# Side-chain swaps in a nanobody directed at a LamG domain

The surface covered by this nanobody belongs to a LamG domain-containing protein from Mesorhizobium. It spans several strands and neighbouring loops, mixing aromatic, charged and small polar residues.

Target sequence: MLMVNQLAGFGARRPSAGGGGGSDPYFANVVLLLGFEGTNGATSTTDESPSAHSPITFGGNAQIDTSTAAVTSSTSCLVLDTSGDYVSIPDSIDWKLASSNSDQYTIEFWFNPHGNVGGGSWLFGHGDFGDWGWDIDHTQSSGATSALSFNYSSNGSSRTTHDFLNLTISLDTWHFVAISKNSSGKIRAWLDGTLLGSYTPADSSINNSTKALEIGRFIGVTNANSRLDEIRITKGVCRYDVDTSITVPTAAFPRS

Starting nanobody: QVQLVESGGGLVQSGDSLRLSCTASGRTDEPIYTGWYRQAPGKRRELVADIFYIGFKEYADSVKGRFTISRDNTKDTVYLQMNSLKPEDTAVYYCNALYFKDGLKYWGKGTQVTVSS

All structures are predictions, and the binding outcomes are computed from them rather than measured. Numbering runs sequentially along each chain, not by an antibody scheme; residues cited below 110 are the binder's, and higher ones the target's. Each candidate is built on, and compared with, the best design so far, called the baseline.

## Phenylalanine 52 to leucine, glutamate 58 to aspartate, lysine 101 to histidine, glycine 103 to asparagine

In CDR2, Phe52 rests against the target's Phe129, Trp132 and Ile219, while Glu58 hydrogen-bonds to Trp132 and pairs with Arg159. In CDR3, Lys101 and Gly103 graze the loop around Gly119. Predicted association is strongly disfavored relative to the baseline. No reliable pose emerges, but the shorter CDR2 side chains may fall short of their partners.

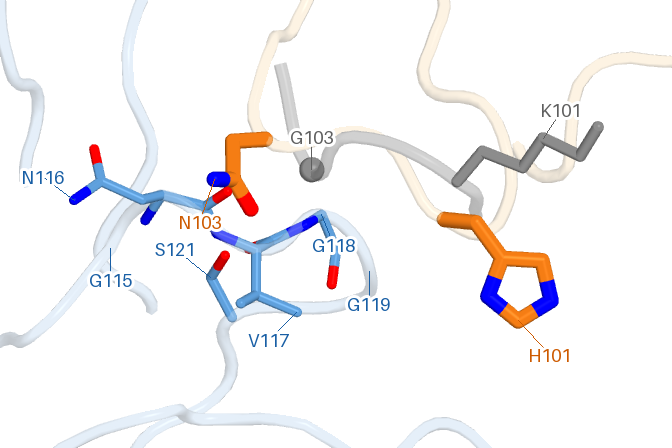
Asparagine 103 and histidine 101 overlaid on the baseline pose near Gly118 and Gly119, with old side chains gray, new ones orange and target residues blue. These views use one predicted model apiece and draw its polar contacts as dashes; the text counts only contacts that most of the models share.

## Phenylalanine 52 to leucine, tyrosine 53 to methionine, tyrosine 59 to phenylalanine, aspartate 102 to tyrosine

Like Phe52, Tyr53 contacts Phe129, and it also hydrogen-bonds to the Ile219 backbone. Tyr59's backbone bonds to Ser158, and Asp102 skims Gly118. Engagement is predicted to fade sharply. The complex cannot be modelled confidently; removing two rings beside Phe129 is a plausible cause.

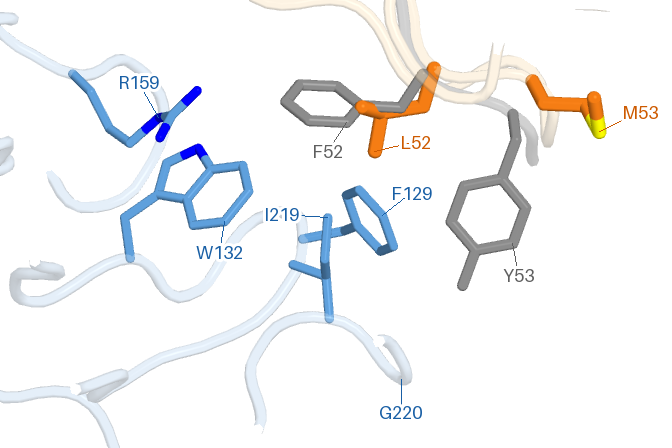
Leucine 52 and methionine 53 overlaid on the baseline pose near Phe129, Trp132 and Ile219.

## Glutamate 58 to aspartate, glycine 103 to proline

Glu58 bridges Trp132 and Arg159, whereas Gly103 has only glancing contacts. The predicted effect is much weaker binding. With no dependable pose, aspartate's shorter reach and proline's backbone constraint are both possible explanations.

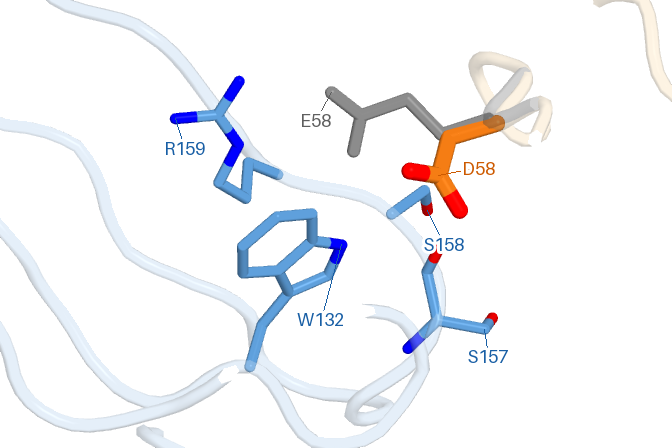
Aspartate 58 overlaid on the baseline pose near Trp132 and Arg159.

## Leucine 98 to arginine, leucine 104 to isoleucine

In CDR3, Leu98 lies against Trp122 and Leu104 against Gln140. The predicted affinity exceeds the baseline's, and both swaps are carried forward.

Ile104 retains Gln140. Arg98 keeps Trp122 and adds a salt bridge to Asp137, which Lys105 now also reaches, although a few contacts elsewhere lapse. Arginine probably suits this spot because its long stem can pack against a ring while its tip meets an acid, though neither swap is tested alone.

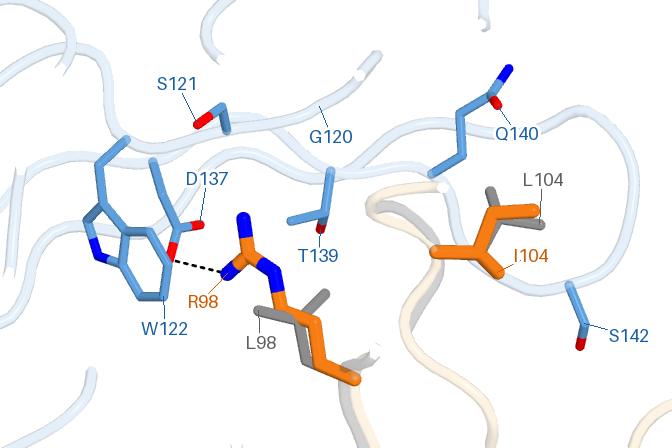
Arginine 98 and isoleucine 104 near Trp122, Asp137 and Gln140.

## Phenylalanine 52 to tyrosine, phenylalanine 56 to tyrosine

Both CDR2 rings contact Phe129 and Trp132. Modelled association is on par with the baseline, which stays. Tyr56 gains a hydrogen bond to the Gly130 backbone and Tyr52 one to Arg159, but Tyr52 leaves Trp132 and Asp50 loses its salt bridge to Arg159. Gains and losses may cancel.

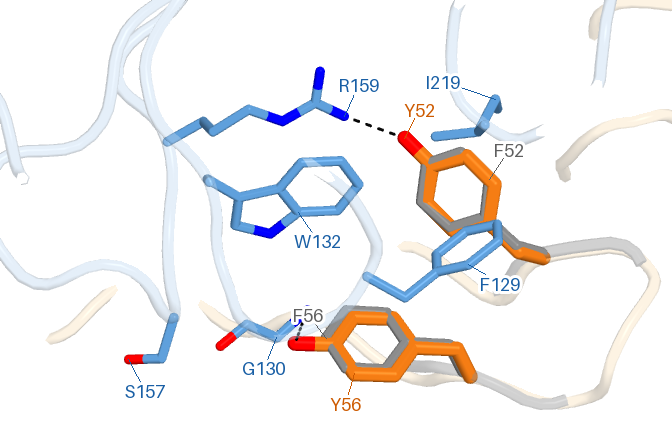
Tyrosines 52 and 56 near Phe129, Gly130, Trp132 and Arg159.

## Isoleucine 54 to phenylalanine, phenylalanine 56 to glycine

Ile54 touches Phe129, while Phe56 covers Phe129, Gly130 and Trp132. Computed engagement falls steeply. Phe54 still meets Phe129, but Gly56 scarcely reaches it, and Tyr53 loses its bond to Ile219. A ring at 54 apparently cannot replace the one removed at 56.

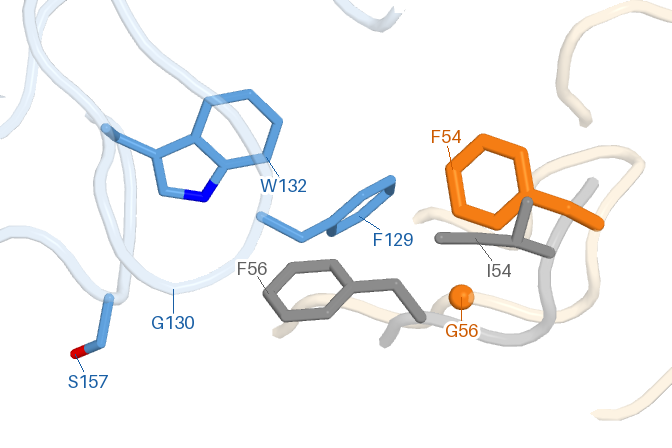
Phenylalanine 54 and glycine 56 near Phe129, Gly130 and Trp132.

## Arginine 98 to isoleucine, lysine 105 to tyrosine

Arg98 pairs with Asp137, and Lys105 with both Asp137 and Asp163. Binding is expected to become far weaker. No credible pose results, perhaps because these target acids lose both positive partners.

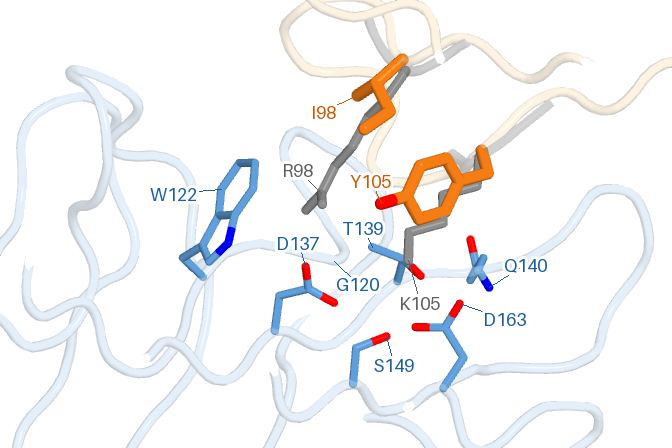
Isoleucine 98 and tyrosine 105 overlaid on the baseline pose near Trp122, Asp137 and Asp163.

## Tyrosine 53 to aspartate, tyrosine 59 to glutamate

Tyr53 contacts Phe129 and the Ile219 backbone; Tyr59 now only brushes Ser158. The computed affinity trails the baseline's. Glu59 stays peripheral, Asp53 makes no lasting contact, and Ile32 and Phe100 both release Val221. A small acid probably suits this hydrophobic patch poorly.

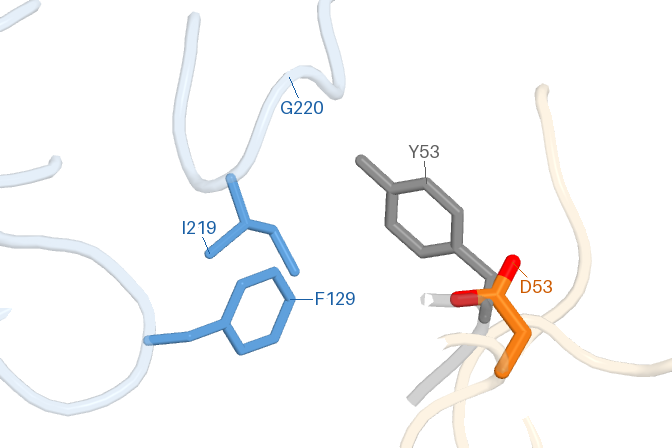
Aspartate 53 near Phe129, Ile219 and Gly220.

## Tyrosine 33 to glutamine, aspartate 50 to isoleucine, phenylalanine 100 to tyrosine, lysine 105 to alanine

Tyr33 in CDR1 grazes Trp122, and Phe100 contacts Val221 and Asn223. Asp50 pairs with Arg159, and Lys105 with Asp137 and Asp163. Association is heavily disfavored in the prediction. The pose is uncertain, and removing charge partners on both CDR2 and CDR3 may be responsible.

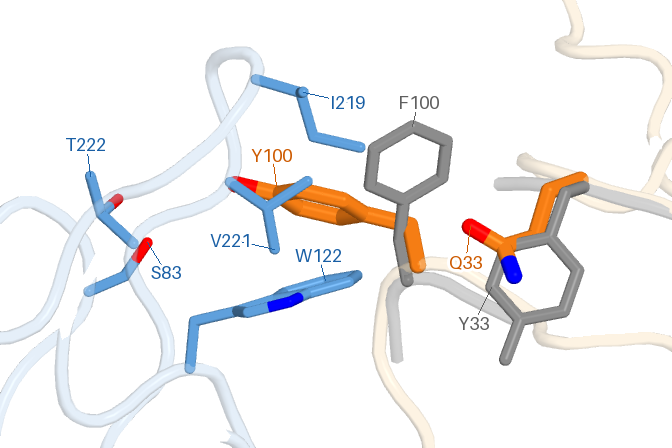
Tyrosine 100 and glutamine 33 overlaid on the baseline pose near Trp122 and Val221.

## Tyrosine 33 to phenylalanine, arginine 98 to tyrosine

Tyr33 lies at the edge of Trp122, while Arg98 spans Trp122 and Asp137. Engagement is expected to diminish greatly. Both new rings pack against Trp122, and Tyr98 hydrogen-bonds to Ser121, but its position no longer supplies a salt bridge. Extra packing seems a poor substitute for that charge.

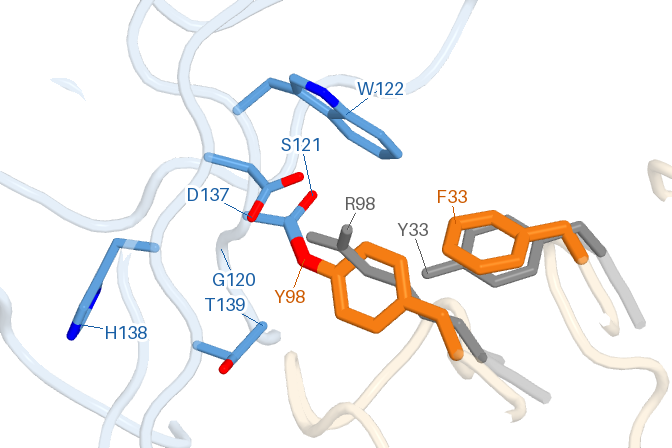
Tyrosine 98 and phenylalanine 33 near Ser121, Trp122 and Asp137.

## Phenylalanine 52 to alanine, phenylalanine 56 to tyrosine, tyrosine 59 to glutamine, glycine 103 to aspartate

Phe52 and Phe56 share Phe129 and Trp132; Tyr59 and Gly103 make only faint contact. The computed result is far weaker binding. No trustworthy pose is available, but Tyr56 was tolerated earlier, and the ring lost at 52 is a reasonable suspect.

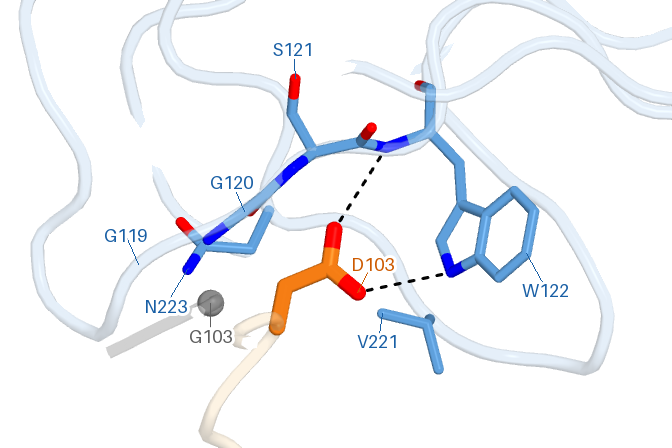
Aspartate 103 near Gly119, Gly120 and Ser121.

## Isoleucine 32 to valine, arginine 98 to serine

Ile32 in CDR1 contacts Trp122 and Val221, and Arg98 contacts Trp122 and Asp137. Predicted affinity falls well short of the baseline's. The binder cannot be placed with confidence; both swaps shrink side chains at Trp122, and serine presumably cannot replace the salt bridge.

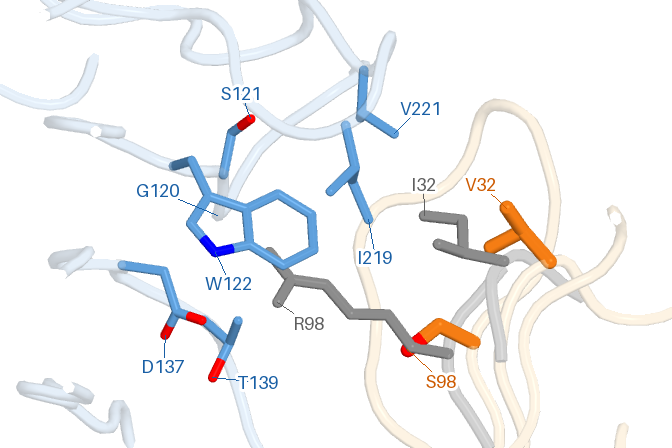
Serine 98 and valine 32 overlaid on the baseline pose near Trp122, Asp137 and Val221.

## Phenylalanine 56 to leucine, phenylalanine 100 to asparagine, isoleucine 104 to threonine, lysine 105 to arginine

Phe56 meets Phe129 and Trp132, Phe100 meets Val221, Ile104 meets Gln140, and Lys105 reaches Asp137 and Asp163. Modelled association is much less favorable than the baseline's. The pose is unresolved. Arginine preserves the charge, so lost hydrophobic bulk may matter more.

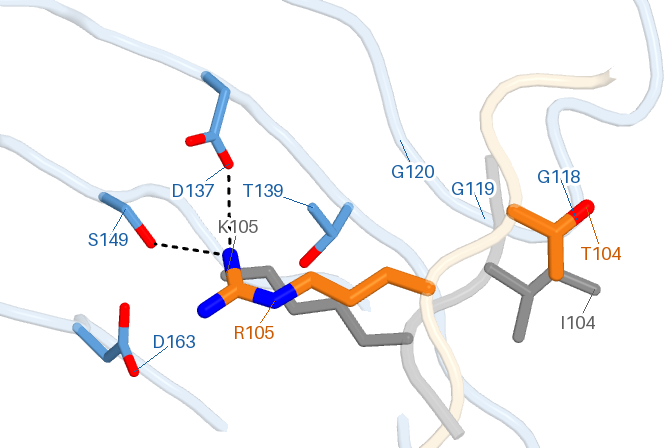
Arginine 105 and threonine 104 near Asp137, Thr139 and Asp163.

## Aspartate 50 to serine, phenylalanine 52 to isoleucine, isoleucine 54 to proline, lysine 101 to arginine

Asp50 pairs with Arg159, Phe52 and Ile54 lean on Phe129, and Lys101 skims Gly118. Predicted engagement weakens drastically. No convincing pose forms, as with every earlier non-aromatic residue at 52, although the lost acid or the proline could also contribute.

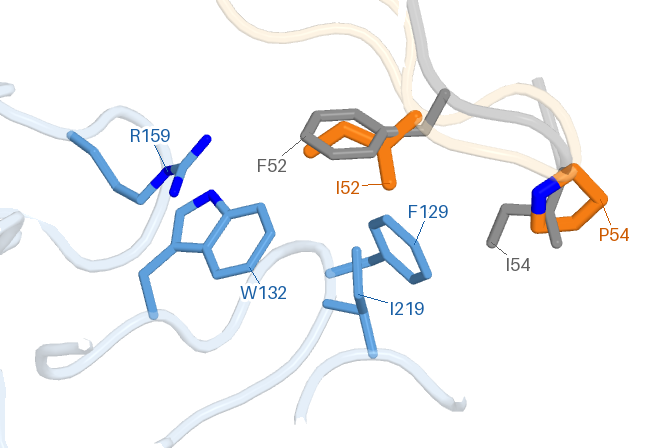
Isoleucine 52 and proline 54 overlaid on the baseline pose near Phe129, Trp132 and Ile219.

## Threonine 34 to methionine, phenylalanine 52 to tryptophan, phenylalanine 56 to tyrosine, lysine 101 to aspartate

Thr34 makes no stable target contact and Lys101 hardly any. Phe52 and Phe56 sit against Phe129 and Trp132, with Phe52 also reaching Ile219. The predicted effect is stronger binding, and all four swaps enter the baseline.

Trp52 keeps those partners and extends to Trp122 and Arg159, while Tyr56 hydrogen-bonds to the backbones of Gly130 and Ser157. Met34 and Asp101 remain marginal, and Glu58 loses its bond to Trp132. Since Tyr56 brought no gain alongside Tyr52, tryptophan's broader ring is a plausible, though not isolated, contributor.

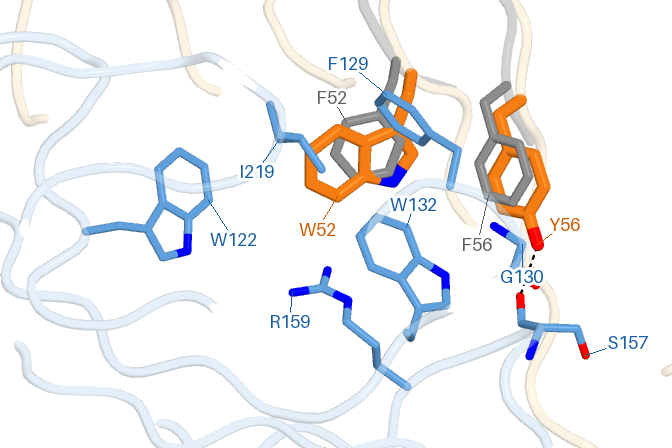
Tryptophan 52 and tyrosine 56 near Trp122, Phe129, Trp132 and Arg159.

## Isoleucine 32 to leucine, isoleucine 54 to threonine

Ile32 now contacts Gly119 and Trp122, and Ile54 contacts Phe129. Computed affinity surpasses the baseline's, so both swaps are kept.

Leu32 retains Trp122 and Thr54 retains Phe129. In the framework, Tyr37 gains a hydrogen bond to Asp163 and Arg45 packs against Leu165, while Trp52 leaves Trp132, and Tyr53 and Tyr56 lose their bonds to Ile219 and Gly130. The local contacts do not explain the gain; the binder may settle differently as a whole.

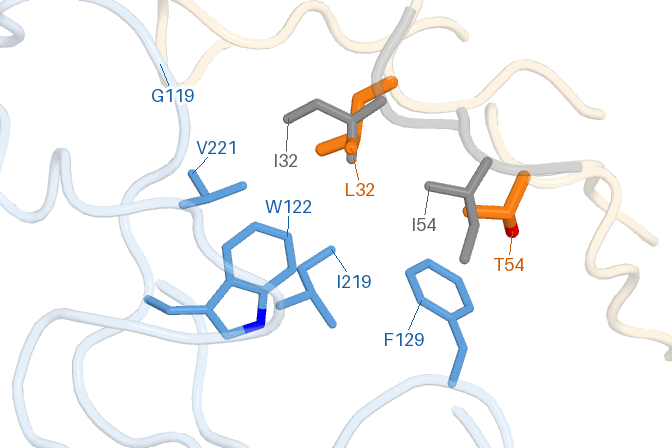
Leucine 32 and threonine 54 near Trp122 and Phe129.

## What the predictions favor at this surface

The last candidate is the best overall, with a confidently modelled interface and predicted binding far stronger than the starting nanobody's.

Final nanobody: QVQLVESGGGLVQSGDSLRLSCTASGRTDEPLYMGWYRQAPGKRRELVADIWYTGYKEYADSVKGRFTISRDNTKDTVYLQMNSLKPEDTAVYYCNARYFDDGIKYWGKGTQVTVSS

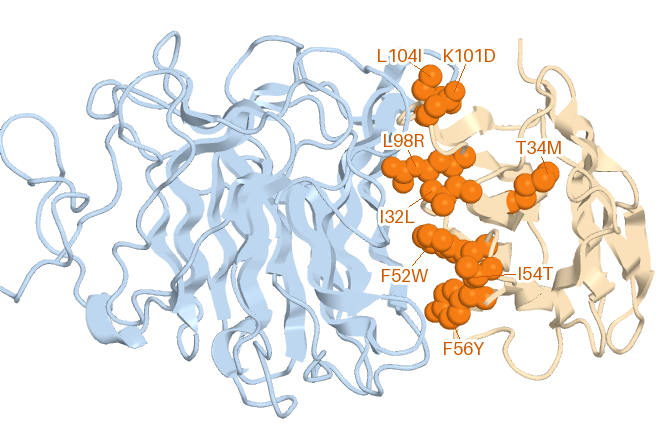
The final complex, with the target pale blue, the binder pale orange and side chains differing from the start as orange spheres.

The predictions favor an aromatic CDR2 around the target's Phe129: tryptophan at 52, also reaching Trp122, Arg159 and Ile219, tyrosine at 53, and a ring at 56 against Trp132. Position 54 accommodates the smaller threonine, and leucine at 32 adds packing on Trp122.

They also favor complementary charges, with arginine at 98 spanning Trp122 and Asp137, and glutamate at 58 facing Arg159. Gly103, Ile104 and Lys105 line the target stretch from Thr139 to Ser142, partly through backbone hydrogen bonds, while framework residues Tyr37, Arg45, Leu47 and Trp107 cover Thr161, Asp163 and Leu165.

The changes to avoid are removing the rings at 52, 53 or 56, shortening Glu58, and replacing Arg98 or Lys105. Every such candidate fares worse in the predictions, although each carries other swaps, so these preferences remain inferences.